The target is a bacterial DUF433 domain-containing protein.

Target sequence: MQKYQGLIVSDPKIMMGKPVIAGTRITVELILEKLAAGETIEQILEAHPRLTREAIQAALAFAADALRSDVVYPINEAAK

Starting nanobody, numbered sequentially along the chain: QVQLVESGGGLVQAGGSLTLSCVASGRSIIYYSMGWFRQAPGKEREFVAAINADDGSTNYADSVKGRFTISRDDAKNTVYLQMNSLKPEETAVYYCAASDSDRGIRNPAKYNYWGQGTQVTVSS

Structure prediction before any mutation:
């Protein structure tokens, strides 16, 4: 089973362990920064020949999962 | 915005070696393709070497292949150019530059951030 189609990896020897697109040094955070700055997917693919549309989609999926887990203030589940 | 400062230039005899350094501040170099360019008196700025952000691969001008090595030290936010077997025609101001794009890294127009340059003089 390949989470994010196997496209997101972390290796402490690459970019200090930041999540990157497999086989590259392109971080998930860089992809998010470019999108937030208003670059289109097509512009990002042009600037980064090693990226695919699938890799950008995987980066977004990874970021959504990370955000869901990132800041958690435990709520007592008895209040449900 | 990244700011770039070159150092390590100077006078060297033909056949000698120099190491240029480019220290970056304001942002980490991990996000940029980094290049070295040079400009001799009366000539246009020309490509010397580059290291791609996206995969760490290197590119060299044909005239310097086998003699020059570009490298980066991300922890020191520094790019290096090791220059060996220097020739008098390599006398120039050497510039460090950074690009947001991993395409067209031989083209100076692709670089938006430039250092002020360091003089390298190779005597006969």
């Amino acid at each position: 089973m390949q989470k994010y189609q196997g496209l997101i990896v972390s290796d402490p020897k690459i970019m200090m362990g930041k999540p990157v697109i497999a086989g590259t040094r392109i971080t998930v955070e860089l992809i998010l920064e470019k999108l937030a700055a208003g670059e289109t997917i097509e512009q990002i693919l042009e600037a980064h020949p090693r990226l695919t549309r699938e890799a950008i989609q995987a980066a977004l999926a990874f970021a959504a999962d990370a955000l869901r887990s990132d800041v958690v203030y435990p709520i007592n589940e008895a209040a449900k | 915005q990244v700011q770039l400062v070159e150092s390590g230039g100077g006078l060297v005899q033909a056949g000698g070696s120099l190491t240029l350094s480019c220290v970056a501040s304001g942002r980490s170099i991990i996000y940029y393709s980094m290049g070295w360019f040079r400009q001799a008196p009366g000539k246009e700025r020309e490509f010397v070497a580059a290291i791609n952000a996206d995969d760490g691969s290197t590119n060299y001008a044909d005239s310097v292949k086998g003699r020059f090595t570009i490298s980066r030290d991300d922890a020191k936010n520094t790019v290096y150019l090791q220059m060996n077997s220097l020739k008098p025609e390599e006398t120039a101001v050497y510039y460090c530059a950074a690009s947001d794009s991993d395409r067209g890294i031989r083209n100076p127009a692709k670089y938006n951030y430039w250092g002020q340059g360091t003089q390298v003089t190779v005597s006969s």

All structures and effects on binding described here are computational predictions, and none has been measured.

## Trial 1: Positions 56 and 101

G56K+S101V is predicted to be severely damaging relative to the starting design, which is the first incumbent. In the binder, G56 of CDR2 only grazes target R25, while S101 of CDR3 rests against target A47. The variant has no reliable docked position. Lysine could be repelled by R25 and branched valine could crowd A47, but their effects cannot be separated.

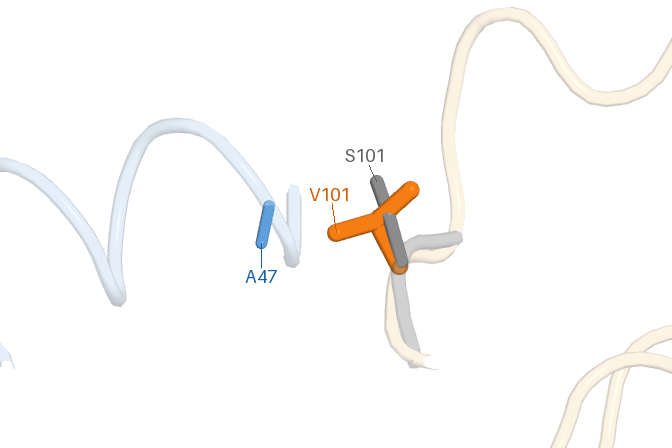
S101V near target A47, overlaid on the earlier design's pose, with the old side chain gray, the new one orange and target residues blue. These views use one predicted model apiece and draw its polar contacts as dashes; some don't hold up in repeat predictions, and the text doesn't count them.

## Trial 2: Position 103

R103N is predicted to be tolerated, scoring about level with the incumbent, which stays. In CDR3, R103 forms a salt bridge with target E46, hydrogen-bonds to its backbone and lies against E46 and P49. Asparagine gives up the charge pairing but hydrogen-bonds to both the side chain and backbone of E46. It also contacts target A47 and P49, with a backbone hydrogen bond to A47. A neutral polar group apparently compensates for the lost salt bridge.

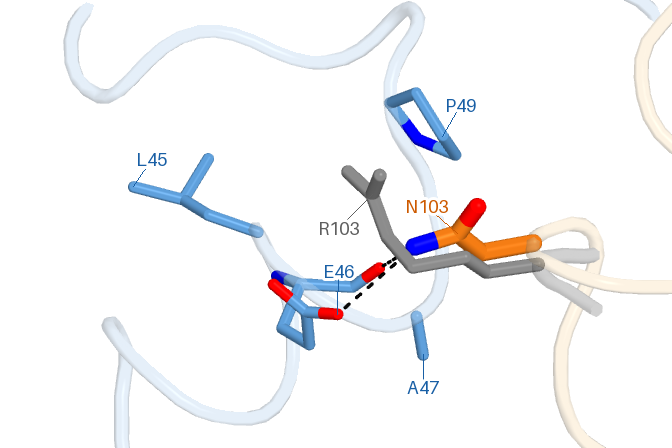
R103N beside target E46, A47 and P49.

## Trial 3: Position 103

R103L scores below the incumbent. The arginine's contacts with target E46 and P49 give way to an uncertain binding mode. Leucine can cover a nonpolar surface, but its side chain cannot donate a hydrogen bond. Read alongside trial 2, this suggests that hydrogen bonding to E46 matters more than positive charge.

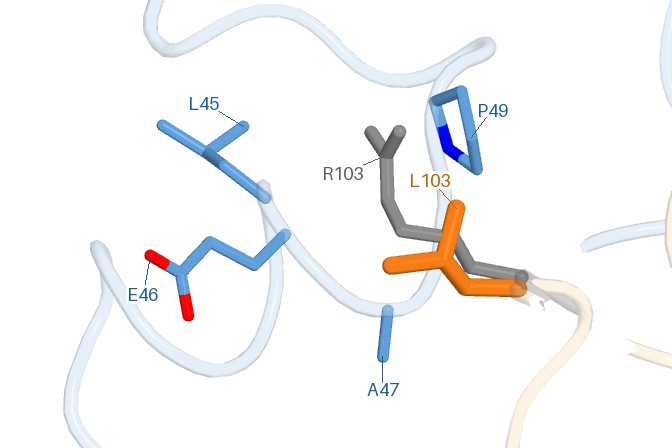
R103L with target L45, E46, A47 and P49.

## Trial 4: Position 27

R27Q makes little predicted difference and is not kept. R27, in CDR1, forms a salt bridge with target E33, whereas glutamine finds no lasting partner. Elsewhere, binder Y31 gains contact with target M15 and a hydrogen bond to T27, and the backbone of binder A53 bonds to target R25. The salt bridge looks dispensable, although these gains may mask its loss.

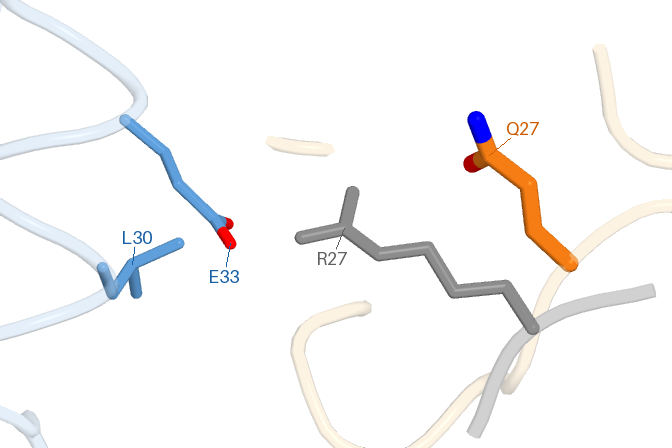
R27Q near target L30 and E33.

## Trial 5: Position 55

The calculation strongly disfavors D55Y. D55, in CDR2, sits against target R50 and forms a salt bridge with it. With tyrosine there, the model cannot place the binder with confidence. Losing the negative charge, adding a bulky ring, or both could be responsible.

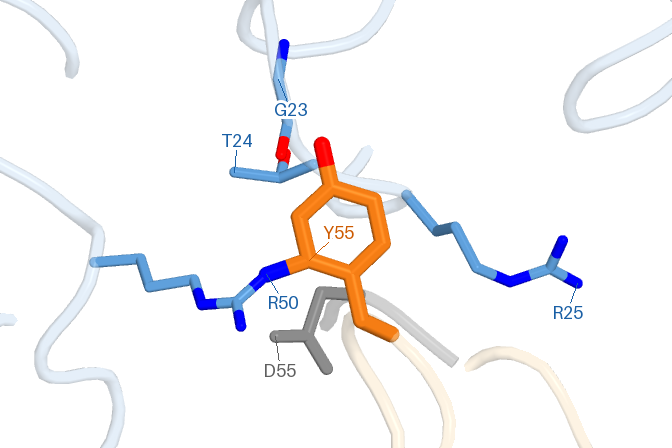
D55Y among target G23, T24, R25 and R50.

## Trial 6: Positions 55 and 103

D55Y+R103M scores far below the incumbent. The pair removes the salt bridges to target R50 and E46, and no dependable complex emerges. D55Y is already severely damaging alone in the predictions, so this says little about methionine except that it offers no rescue.

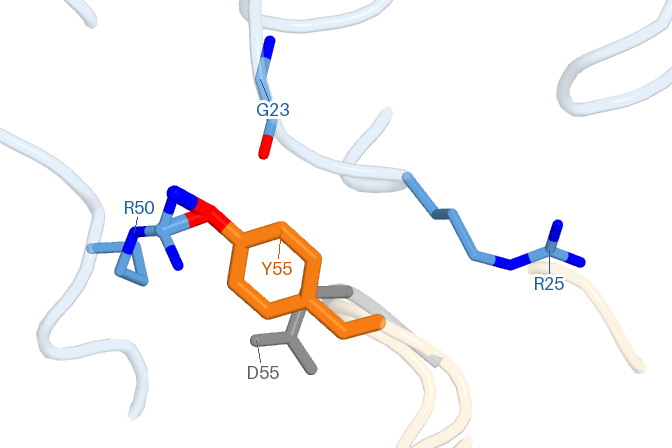
D55Y with target G23, R25 and R50.

## Trial 7: Positions 100 and 101

For D100S+S101R, the predicted effect is strongly negative. In the incumbent's CDR3, the backbone of D100 hydrogen-bonds to target K34, and S101 touches target A47. The variant's placement is unresolved. Serine could in principle retain a backbone bond, but the pair makes the loop more positive near K34 and puts a long side chain where a small one fitted. Neither substitution is tested alone.

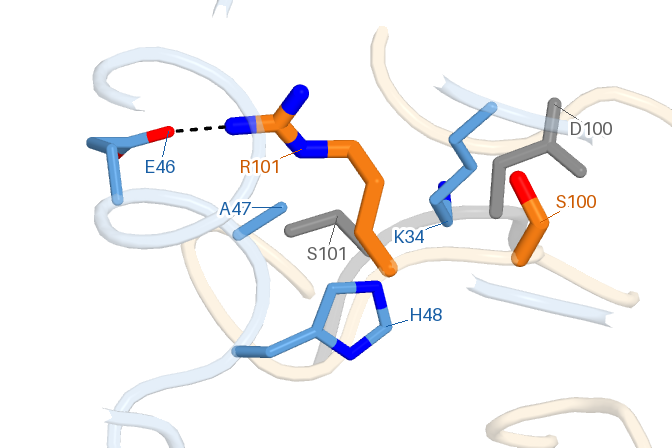
D100S+S101R near target K34, E46, A47 and H48.

## Trial 8: Position 102

D102F is predicted to be highly damaging. D102, in CDR3, makes a backbone-to-backbone hydrogen bond with target A47, and the phenylalanine variant has no well-defined docking geometry. Even a backbone bond depends on the side chain fitting its surroundings, and a large hydrophobic ring may prevent the close approach required.

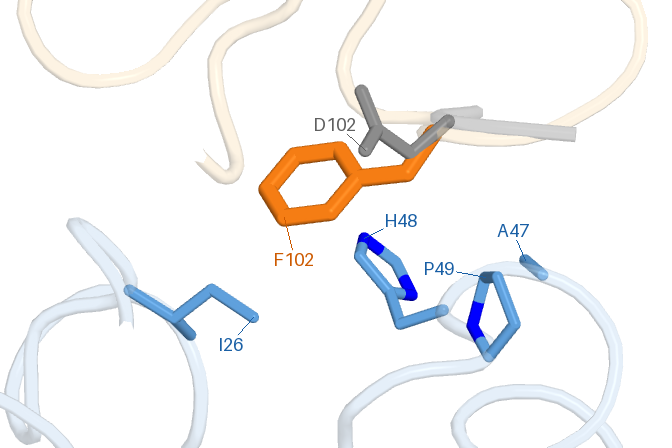
D102F beside target I26, A47, H48 and P49.

## Trial 9: Position 54

D54H scores well below the incumbent, a large setback. D54 ties CDR2 to separate stretches of the target: its backbone pairs with that of R25, it nestles against I26 and H48, and it hydrogen-bonds to H48. Histidine leaves the complex poorly determined. Its larger, mostly neutral ring probably cannot reproduce the fit of a compact carboxylate.

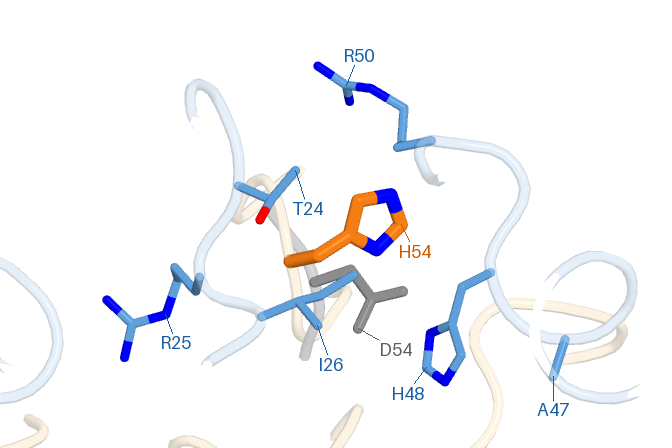
D54H among target R25, I26, H48 and R50.

## Trial 10: Positions 31 and 54

Y31S+D54N is heavily disfavored by the calculation. Y31, in CDR1, hydrogen-bonds to target K18 and E29 and leans on L30, a reach that serine lacks. Asparagine preserves the size of D54 but changes its charge and hydrogen-bonding pattern near target H48. The model finds no convincing arrangement, and either substitution could be the cause.

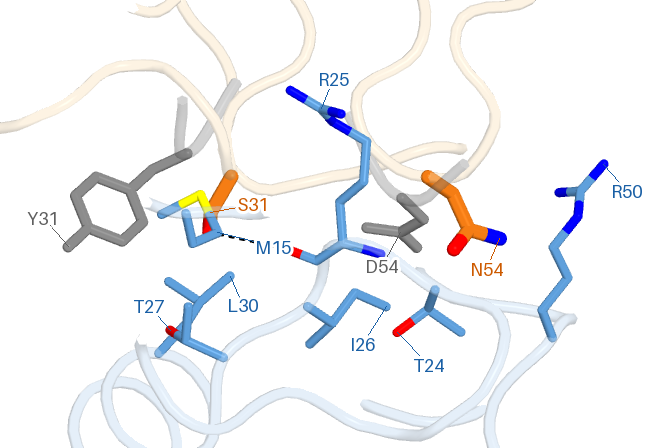
Y31S+D54N with target M15, R25, I26, T27 and L30.

## Trial 11: Positions 100 and 102

The predicted effect of D100I+D102L is sharply negative. The original aspartates make backbone hydrogen bonds to target K34 and A47, respectively, while the variant cannot be positioned reliably. Replacing both with branched hydrocarbons may alter the shape of CDR3 or bury polar groups without partners. The individual contributions are unknown.

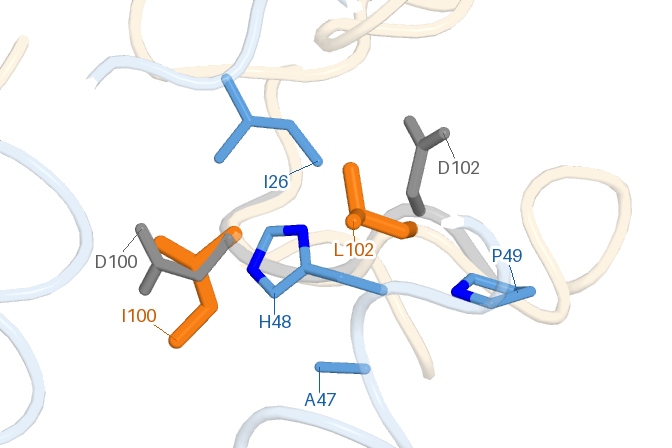
D100I+D102L, overlaid on the earlier design's pose, near target I26, A47, H48 and P49.

## Trial 12: Position 31

Y31L is predicted to be damaging. Leucine might seem a reasonable partner for target L30, but it has neither tyrosine's flat ring nor the hydroxyl that reaches target K18 and E29. The binding mode becomes uncertain, suggesting that hydrophobicity alone is insufficient here.

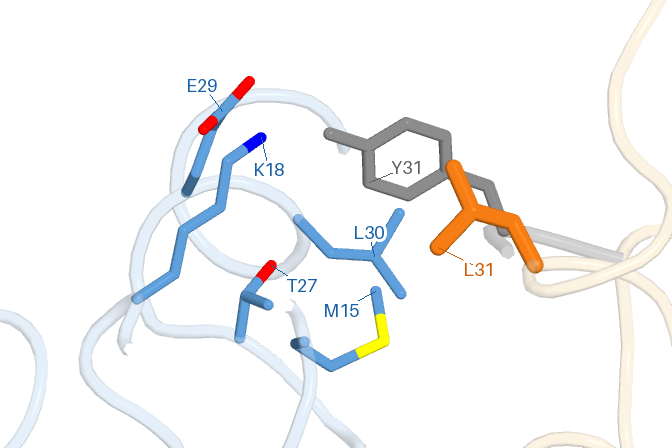
Y31L among target M15, K18, T27, E29 and L30.

## Trial 13: Positions 56 and 103

G56N+R103N is predicted to be advantageous and becomes the incumbent. N56 settles against target R25, which glycine hardly reached, and the backbone of binder A53 gains a hydrogen bond to the same arginine. N103 trades the salt bridge for contact with target A47 while keeping the bond to the E46 backbone and the contact with P49.

Because R103N alone was roughly neutral, the gain points to G56N, at least in this background. An uncharged amide plausibly adds contact with R25 without repelling it.

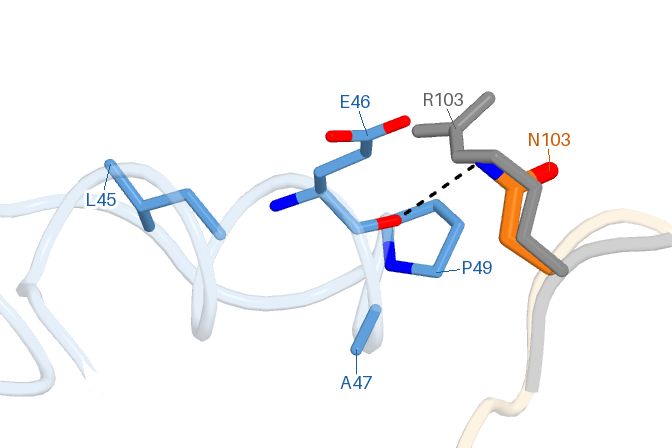
R103N next to target L45, E46, A47 and P49.

## Trial 14: Position 31

Y31H scores above the incumbent and is carried forward with N56 and N103. Histidine forgoes the hydrogen bonds to target K18 and E29 and lies against T27 and L30. The backbone of binder I30 gains a hydrogen bond to target R25, while binder R27 loses its salt bridge with E33.

A shorter polar ring may let CDR1 seat more closely. This also refines trial 12: leucine's difficulty is unlikely to be just the missing bonds to K18 and E29, since histidine does without them.

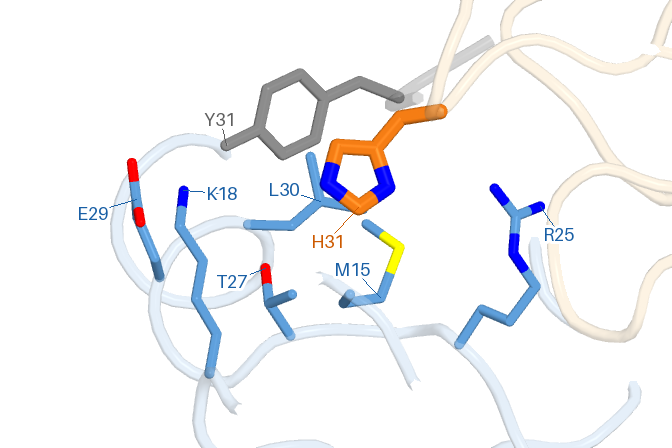
Y31H with target K18, R25, T27, E29 and L30.

## Trial 15: Positions 54 and 55

D54Y+D55S is predicted to be very damaging. It removes the carboxylates that face target H48 and R50 and adds bulk near I26, leaving no trustworthy model of the complex. The result agrees with the earlier sensitivity of both CDR2 positions, though it cannot apportion the loss.

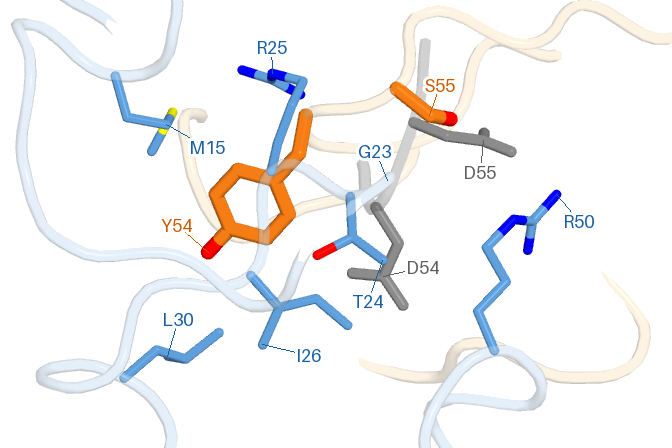
D54Y+D55S, overlaid on the earlier design's pose, near target R25, I26 and R50.

## Trial 16: Positions 31 and 103

H31Y+N103L scores far below the incumbent. Here the complex remains interpretable. Tyrosine recovers its hydrogen bonds to target K18 and E29 and touches M15 and L30. Leucine lies against target E46, A47 and P49 but lacks asparagine's hydrogen bonds to E46.

Other contacts of the incumbent also vanish: binder S101 leaves A47, and target R50 loses a hydrogen bond from binder S57 and a salt bridge from D102. Trials 3 and 14 suggest that both substitutions contribute to the decline.

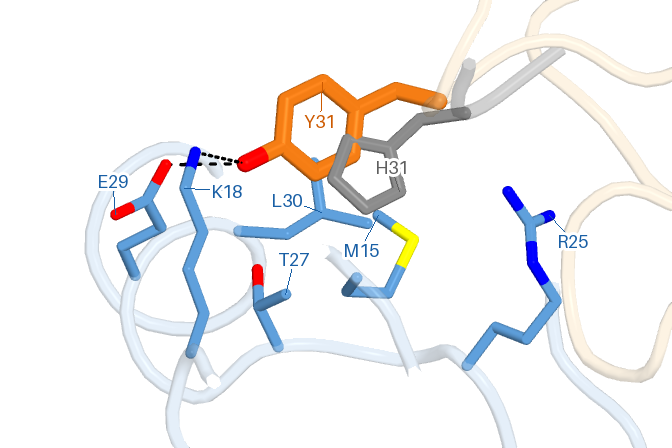
H31Y among target M15, K18, T27, E29 and L30.

## Trial 17: Position 102

The calculation favors D102S, which joins H31, N56 and N103 in the new incumbent. Serine preserves the backbone hydrogen bond with target A47 but gives up aspartate's salt bridge with R50. Binder S57 also loses its bond to R50, and D55 no longer presses against that arginine, although their salt bridge remains. These losses do not explain the gain. A smaller, uncharged side chain may simply fit this part of the loop more easily.

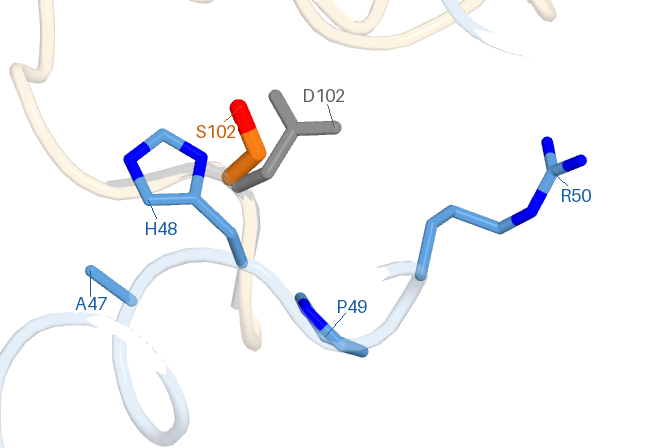
D102S beside target A47, H48, P49 and R50.

## Trial 18: Positions 31 and 102

For H31F+S102E, the predicted effect is strongly negative, so the incumbent stays. Phenylalanine removes the polar nitrogens from the ring against target T27 and L30, while glutamate puts a longer, charged side chain where the backbone bonds to A47. No stable docking solution is found, and the two effects cannot be disentangled.

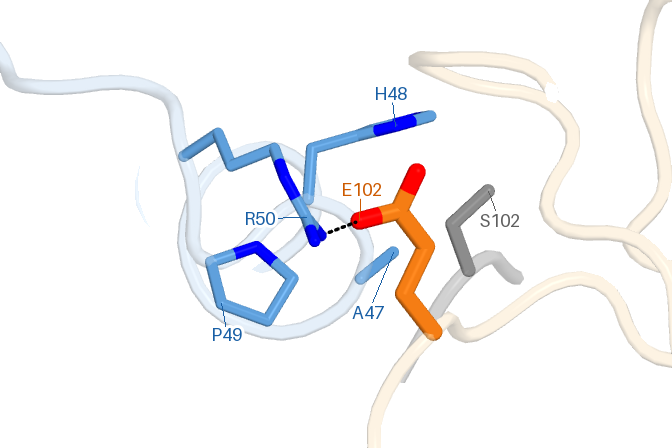
S102E near target A47, H48, P49 and R50.

## The resulting design

The best design carries Y31H+G56N+D102S+R103N. It scores far above the start, and its interface is predicted with confidence.

Final sequence: QVQLVESGGGLVQAGGSLTLSCVASGRSIIHYSMGWFRQAPGKEREFVAAINADDNSTNYADSVKGRFTISRDDAKNTVYLQMNSLKPEETAVYYCAASDSSNGIRNPAKYNYWGQGTQVTVSS

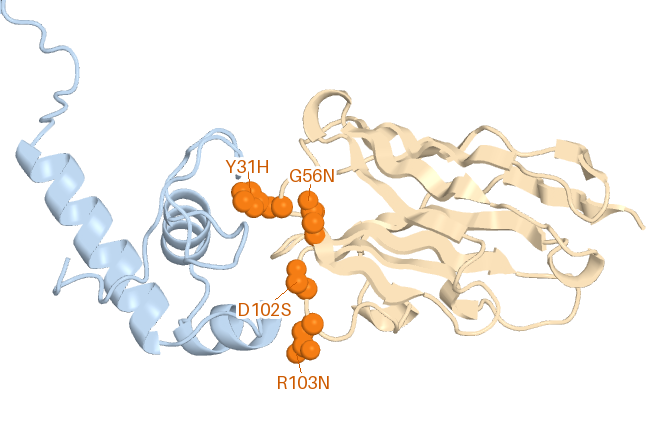
The final complex, with the target pale blue, the binder pale orange and side chains that differ from the start shown as orange spheres.

## What the predictions favor

Target R25 is a hub of the modelled interface. It bonds to the backbones of binder I30, A53 and D54, lies against and hydrogen-bonds to N56, and forms a salt bridge with framework D74, despite the like charge of nearby R72. In CDR2, the predictions favor a neutral amide at 56 and aspartates at 54 and 55, facing target H48 and R50. Every variant replacing either aspartate scores much lower.

In CDR1, I30 covers target M15, and position 31 does best with histidine's compact polar ring against target T27 and L30. The salt bridge from binder R27 appears optional.

Along target E46, A47 and P49, the predictions favor small polar residues in CDR3: serine retained at 101, serine at 102 and a hydrogen-bond donor such as asparagine at 103. They argue against bulky rings at 54, 55 and 102 and against leucine at 31 or 103. Added positive charge at 56 or 101 is also suspect, though tested only in pairs. Overall, close fit and well-placed hydrogen bonds appear more valuable here than extra salt bridges or hydrophobic bulk.